# Side-chain changes in a minibinder for a probable 2-phosphosulfolactate phosphatase

Target, from unclassified Elusimicrobiota: MSVACEPLEARVWRGRGIVIDLFRFSNTVCALLKSGRRDVRVYAGPAHAAAVKALENGSDLFSEINFPPEVEKYDNSPYLALHACDASRPALIVTNSGSPAVMSLVRAEEILVGCFANMPFVARYCRKNPMDTLIVPACLSYDRGHVEDFICARALADAIEGRDSFLAAVEEIQKSGRVLDFMAGRLETGKKDVELILKNGTMDVVPKVRLSGVHGIVENAVCKD

Starting binder, 63 residues: GFHDHYYDEDPSDVDLDGIYASFDDDRAKVYLFYYKDEDGRDVLDVVIVYPDGEADVRTYRKR

Co-folded model of the target and the binder:
Amino acid sequence: MSVACEPLEARVWRGRGIVIDLFRFSNTVCALLKSGRRDVRVYAGPAHAAAVKALENGSDLFSEINFPPEVEKYDNSPYLALHACDASRPALIVTNSGSPAVMSLVRAEEILVGCFANMPFVARYCRKNPMDTLIVPACLSYDRGHVEDFICARALADAIEGRDSFLAAVEEIQKSGRVLDFMAGRLETGKKDVELILKNGTMDVVPKVRLSGVHGIVENAVCKD
Amino acid sequence: GFHDHYYDEDPSDVDLDGIYASFDDDRAKVYLFYYKDEDGRDVLDVVIVYPDGEADVRTYRKR
Repeated sequence: MSVACEPLEARVWRGRGIVIDLFRFSNTVCALLKSGRRDVRVYAGPAHAAAVKALENGSDLFSEINFPPEVEKYDNSPYLALHACDASRPALIVTNSGSPAVMSLVRAEEILVGCFANMPFVARYCRKNPMDTLIVPACLSYDRGHVEDFICARALADAIEGRDSFLAAVEEIQKSGRVLDFMAGRLETGKKDVELILKNGTMDVVPKVRLSGVHGIVENAVCKD
Repeated sequence: GFHDHYYDEDPSDVDLDGIYASFDDDRAKVYLFYYKDEDGRDVLDVVIVYPDGEADVRTYRKR
């Protein structure tokens, strides 16, 4: 098991890939599954998401990417996904960092999404289903200054090996200044999102992505039924 | 459905935040997305949505 240092490692990886995008993609995906959505799809870029949204009148689009004003969307917010949305509708998600990172794992046997909220459940799943594993901080292909992805990746690696470093990881993220940087310009939802993001074990889902043409189909690897 | 096309040519100068336009009197909608890919190349995606429930996605990437 290792943490990726370069984007190319994800593109050639054949084992299990676990994508971490702590602010916010990973938490939004977990929230979409936790809220009961049965149809969740990930897109590498906004074009295919926009085309599908225009053709599907009943889907919700989640993205922080700039879209034409007539394309209705929610912000990439785990709070909105949990509390402000109709979970009976299909969900489309496309983001600057996490969704391209997921879609880049084109050779992987298995693609998971991880964050603090689902970390104990991902760790248990990995121990029960042994496989060579690469943890992919989504910031590698976007902005390496998003150090929270590396910090969470280390904490997940520890959790898979039976060590608990969650509180130390949160302290390190808070000292990094990234929480303040993230919340700048995100007055209401930013605070509510951070409160969800910096909690451990609050979302008992393991998002598993199956790549299918222009999108990834998200399902919960730990089915409750 | 939609049809996906990939072109390897130089995109025009457009806003990197994504832009849209409507064109022709049949009310097809055109969306433009301009961004850099993971290799740092300029990319233009063109989405054309037709009234009959079809769509084209065309991708132009700077060589």

The site combines a largely nonpolar helical stretch of the target, Pro46 to Leu55, with a loop carrying Phe67, Pro68, Glu70 and Val71. The binder lays its strands across both. All structures and binding outcomes here are computed predictions, not laboratory measurements.

Each step alters the reference, meaning the best design so far.

## Step 1: Y20D and Y31K

Q: Binder Tyr20 touches target Glu70, and binder Tyr31 touches target Ala50, Pro68, Glu70 and Val71. With Y20D and Y31K, is predicted binding stronger or weaker?

A: Far weaker. No reliable pose emerges. Charges probably replace the rings' packing poorly, though neither change is tested alone.

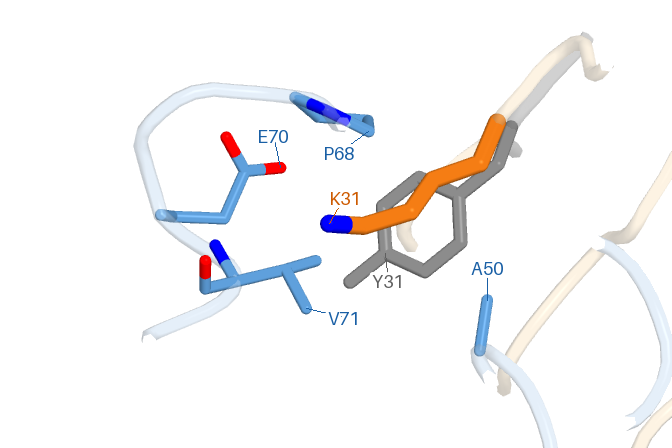
Y31K overlaid on the earlier pose, old side chain gray and new orange, with target Ala50, Pro68, Glu70 and Val71 in blue. In every panel, a dashed line is a polar contact in that particular model; some don't hold up in repeat predictions, and the text doesn't count them.

## Step 2: V49W

Q: Binder Val49 rests on target Ala54. Does V49W gain or lose predicted affinity?

A: It loses heavily. The binder's placement becomes uncertain, perhaps because tryptophan is too bulky against the helix.

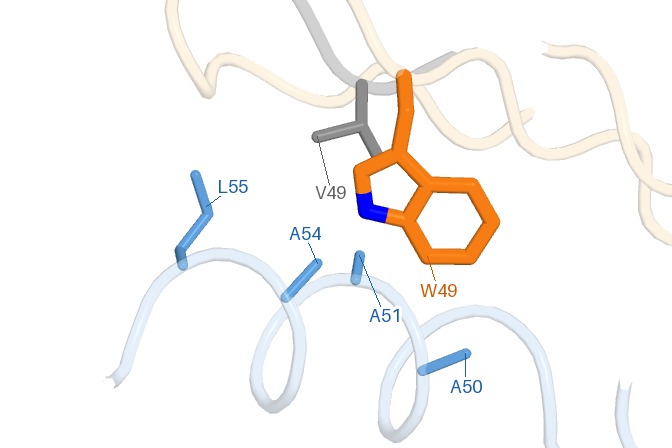
V49W with target Ala50, Ala51, Ala54 and Leu55.

## Step 3: G18F

Q: Gly18, in the binder's helix, has no steady target contact. Does G18F at least match the reference's predicted binding?

A: Yes, it surpasses it and becomes the reference. Phe18 reaches target Pro46 and Ile65, and the pose shifts. Binder Tyr20 gains target Asn66 and Phe67, while binder Phe2 and Asp4 disengage. The added packing plausibly outweighs that loss.

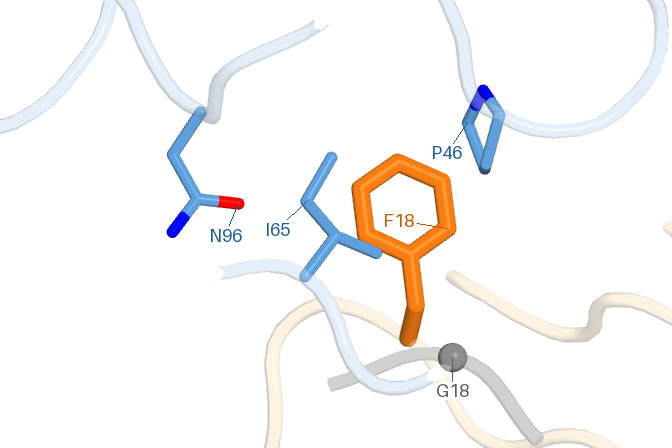
G18F, old binder overlaid on the new pose, with target Pro46, Ile65 and Asn96.

## Step 4: Y31T

Q: Binder Tyr31, on strand 2, spans target Ala50 and the loop. What is the net predicted effect of Y31T?

A: A loss in binding. Thr31 keeps only target Pro68, and seems too short to bridge helix and loop.

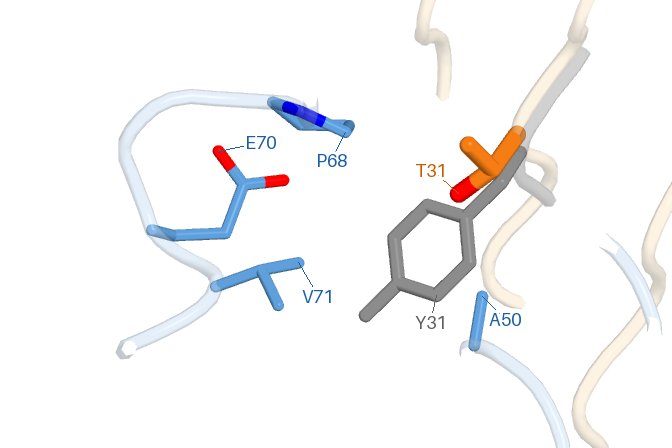
Y31T with target Ala50, Pro68, Glu70 and Val71.

## Step 5: F33L

Q: Binder Phe33 nestles among target Pro46, Ala47, Ala50, Phe67 and Pro68. Is F33L predicted to bind more tightly or more loosely?

A: Much more loosely. No dependable pose is found, suggesting that leucine cannot fill the space between helix and loop as the ring does.

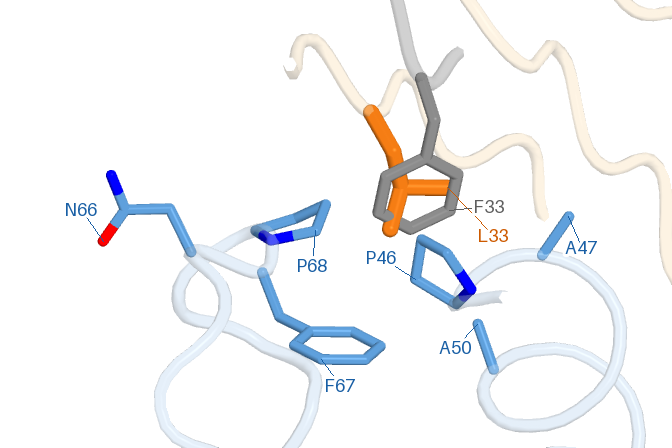
F33L with target Pro46, Ala47, Ala50, Asn66, Phe67 and Pro68.

## Step 6: G1M

Q: Binder Gly1 makes no lasting target contact. Does G1M give a stronger or weaker predicted binder?

A: A far weaker one, with no settled pose. The contacts do not explain this.

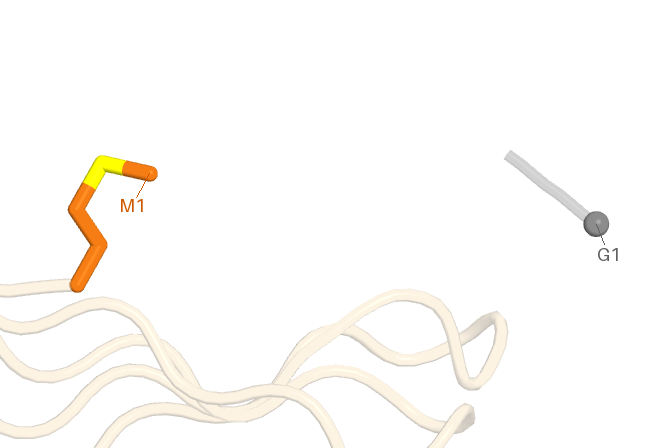
G1M overlaid on the earlier pose, with no target residue close enough to draw.

## Step 7: Y31W

Q: Binder Tyr31 still touches target Ala50, Pro68, Glu70 and Val71. Does Y31W gain or lose predicted affinity?

A: It gains, and is carried forward. Trp31 keeps those partners, adds target Ala54 and hydrogen-bonds to Glu70. The larger ring, with its NH donor, probably spans the site better. The pose shifts: binder Phe2 and Asp4 regain target His48, while binder Phe18 loses its contacts.

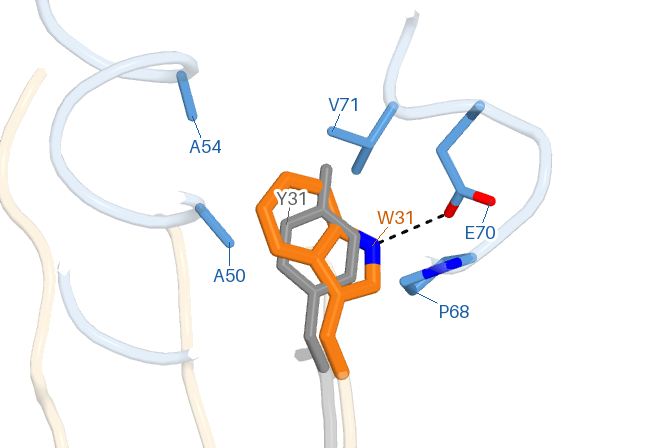
Y31W with target Ala50, Ala54, Pro68, Glu70 and Val71.

## Step 8: E38D

Q: Glu38, in a binder loop, grazes target Arg11. Is E38D predicted to bind at least as well as the reference?

A: No, it falls far short. Asp38 forms a salt bridge with Arg11, but the pose shifts and binder Phe2 and Asp4 leave target His48. The bridge may not repay that rearrangement.

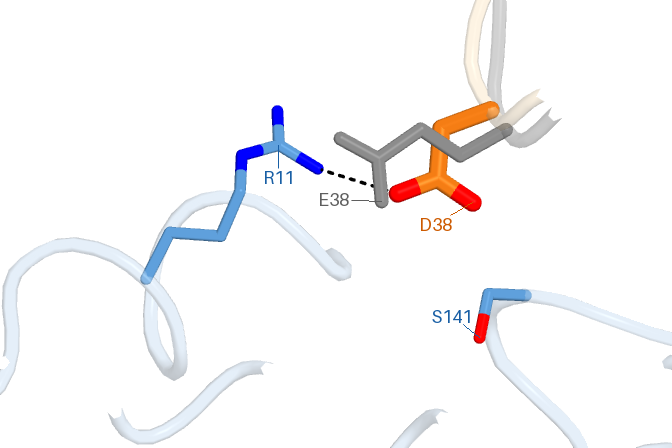
E38D with target Arg11 and Ser141.

## Step 9: E54N and A55I

Q: On binder strand 4, Glu54 brushes target Leu55 and Ala55 rests against it. What is the net predicted effect of E54N with A55I?

A: A loss in binding. Asn54 has no steady contact. Ile55 adds target Ala51, but binder Val47 and Val49 lose target Ala51 and Ala54, respectively. Isoleucine may prop the sheet away, though either change could be responsible.

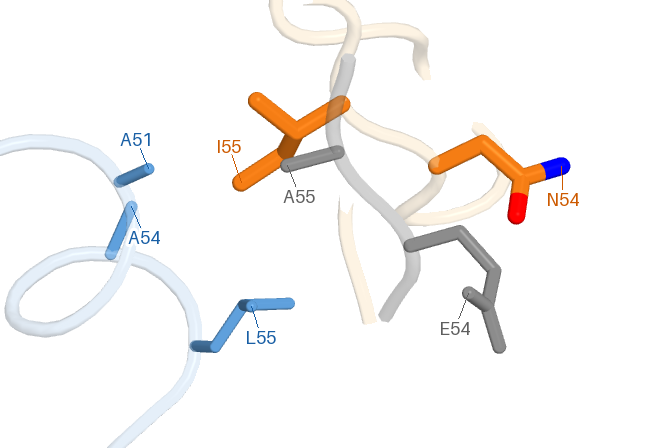
A55I and E54N with target Ala51, Ala54 and Leu55.

## Step 10: W31S and E38S

Q: Binder Trp31 bridges the target's helix and loop, while binder Glu38 skims target Arg11. With W31S and E38S, is modelled binding tighter or looser?

A: Far looser, with no convincing pose. Losing the large ring is the likely cause, but E38S may contribute.

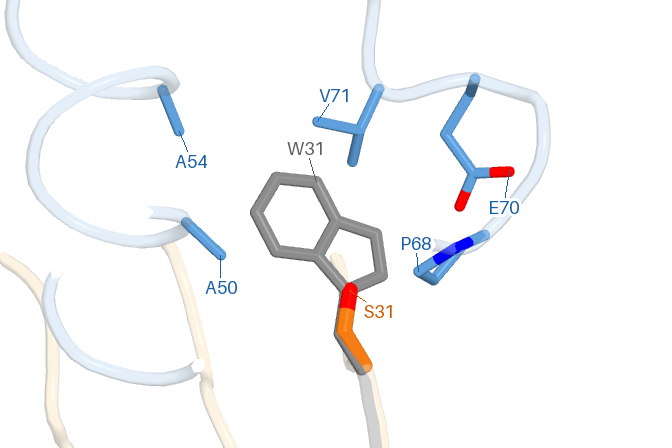
W31S with target Ala50, Ala54, Pro68, Glu70 and Val71.

## Step 11: A55E

Q: Binder Ala55 lies against target Leu55. Would A55E make predicted binding stronger or weaker?

A: Much weaker. The binder cannot be placed reliably. A longer, charged side chain probably suits this close nonpolar contact badly.

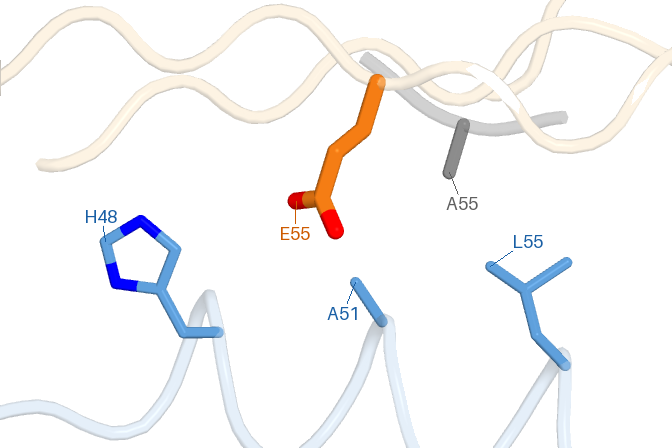
A55E with target His48, Ala51 and Leu55.

## Step 12: F2Y

Q: Binder Phe2, on strand 1, contacts target His48, Val52, Leu55 and Val214. Does F2Y gain or lose computed affinity?

A: It loses a great deal. The pose shifts and Tyr2 retains only His48. Its hydroxyl may be hard to accommodate among nonpolar side chains.

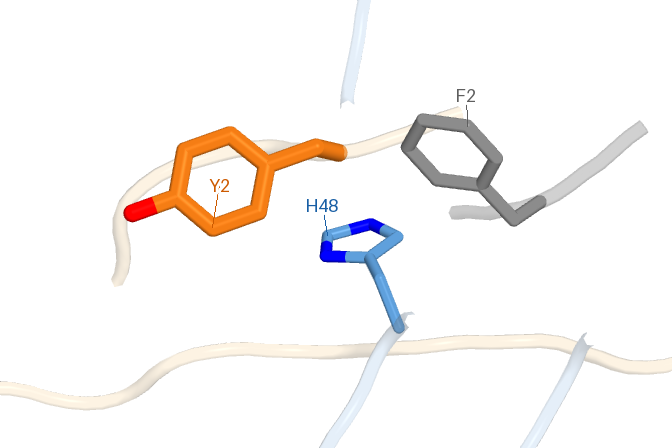
F2Y, old binder overlaid on the new pose, with target His48.

## Step 13: F2I

Q: F2I replaces the same binder ring, which lies against the target's helix and Val214. Does predicted binding at least equal the reference's?

A: Yes, it exceeds it, and the change is kept. Ile2 gives up target His48 and Val214, retains Val52 and Leu55, and adds Ala51. A branched aliphatic group seems to fit this helix face better.

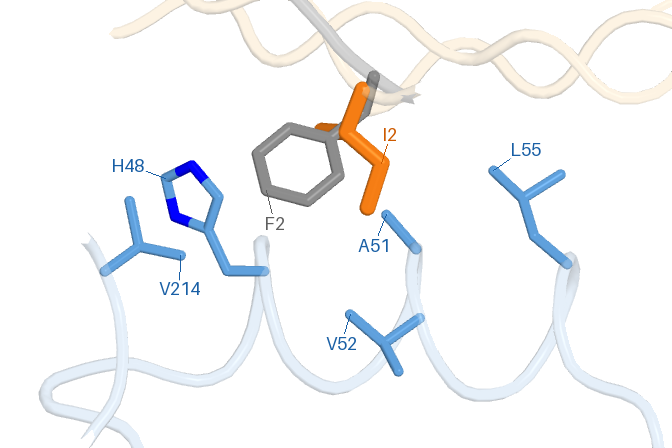
F2I with target His48, Ala51, Val52, Leu55 and Val214.

## Step 14: Y35E and V57I

Q: Binder Tyr35 has no steady target partner, and binder Val57 touches target His48. What is the net predicted effect of Y35E with V57I?

A: A gain in binding, so both enter the reference. Glu35 leans on target Pro46, and Ile57 covers target Ala47, His48 and Ala51. Broader packing along the helix probably helps, but neither change can be credited alone.

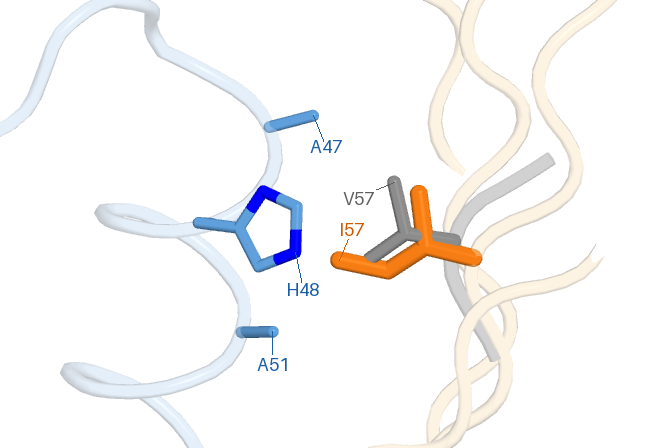
V57I with target Ala47, His48 and Ala51.

## Step 15: F33L

Q: Binder Phe33 still contacts target Pro46, Ala47, Ala50, Phe67 and Pro68. In this reference, does F33L tighten or loosen predicted binding?

A: It loosens it greatly. This time a pose is found, but Leu33 misses Ala50 and Pro68, supporting the idea that the ring's breadth matters.

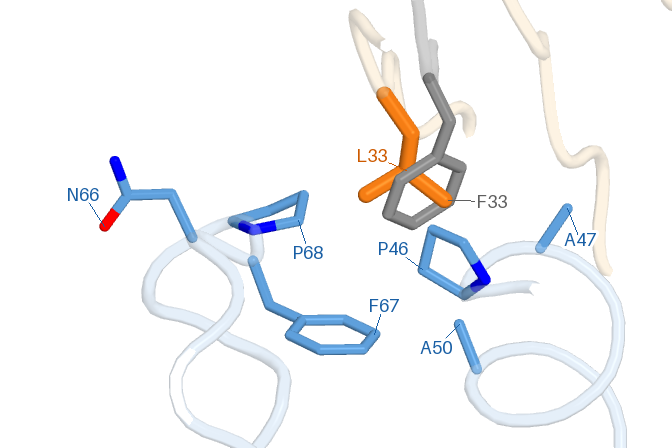
F33L with target Pro46, Ala47, Ala50, Asn66, Phe67 and Pro68.

## Step 16: S12A and F23A

Q: Binder Ser12, in a loop, and Phe23, in the helix, lack steady target contacts. With S12A and F23A, is predicted binding stronger or weaker?

A: Neither; it is comparable, and the reference stays. Neither alanine engages the target, which likely explains the tolerance.

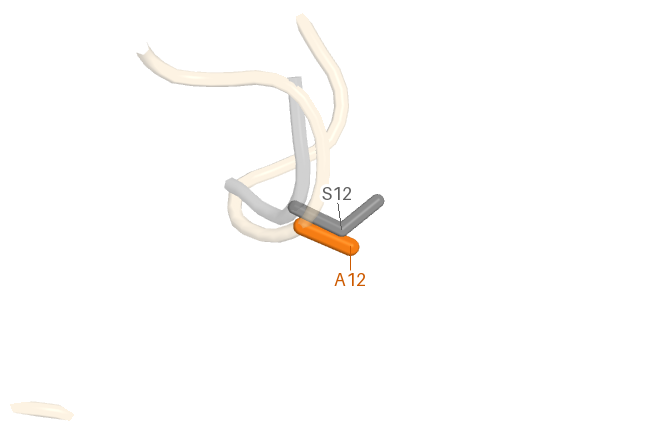
S12A, with no target residue close enough to draw.

## Step 17: V47L

Q: Binder Val47, on strand 3, sits on target Ala47 and Ala51. Does V47L gain or lose predicted affinity?

A: It loses affinity. Leu47 keeps target Ala51 but trades Ala47 for Ala50. Compact valine may fit this shallow surface better.

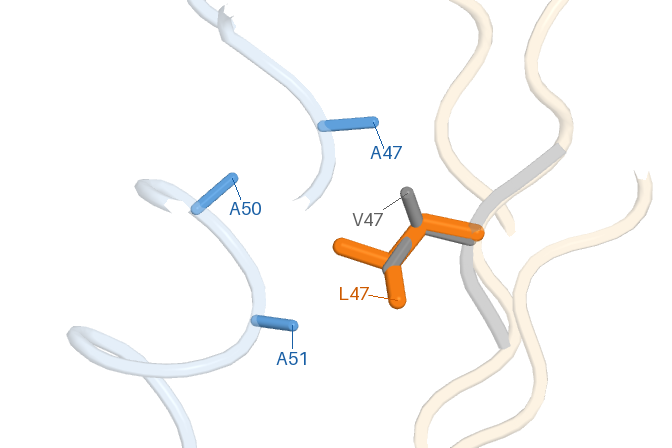
V47L with target Ala47, Ala50 and Ala51.

## The resulting design

The best design carries F2I, G18F, Y31W, Y35E and V57I, and is predicted to bind far better than the start, with a confidently modelled interface.

Its sequence: GIHDHYYDEDPSDVDLDFIYASFDDDRAKVWLFYEKDEDGRDVLDVVIVYPDGEADIRTYRKR

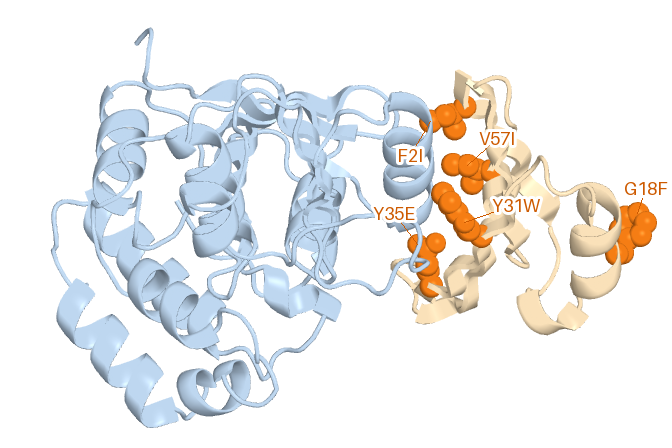
The final complex, target pale blue and binder pale orange, with side chains that differ from the start as orange spheres.

## What this target wants

The predictions favor a mostly nonpolar sheet with two aromatic anchors. Binder Phe33 fits between the target's helix and loop, and binder Trp31 spans both while hydrogen-bonding to target Glu70.

Along the target helix, they favor aliphatic binder residues: branched Ile2, compact Val47 and Val49, and small Ala55. Binder Ile57 and Glu35 are supported only as a pair. Binder Asp4 hydrogen-bonds to target His48 and binder Asp45 touches target Ala47, though neither is varied. Binder Phe18 helps when introduced but has no steady contact in the final pose.

The predictions disfavor shrinking either anchor, enlarging binder positions 47 or 49, adding a hydroxyl to the ring at position 2, or placing glutamate at 55. They also favor leaving binder Gly1 and Glu38 alone: a residue with little target contact is not always free to change, and a new salt bridge does not guarantee better predicted binding.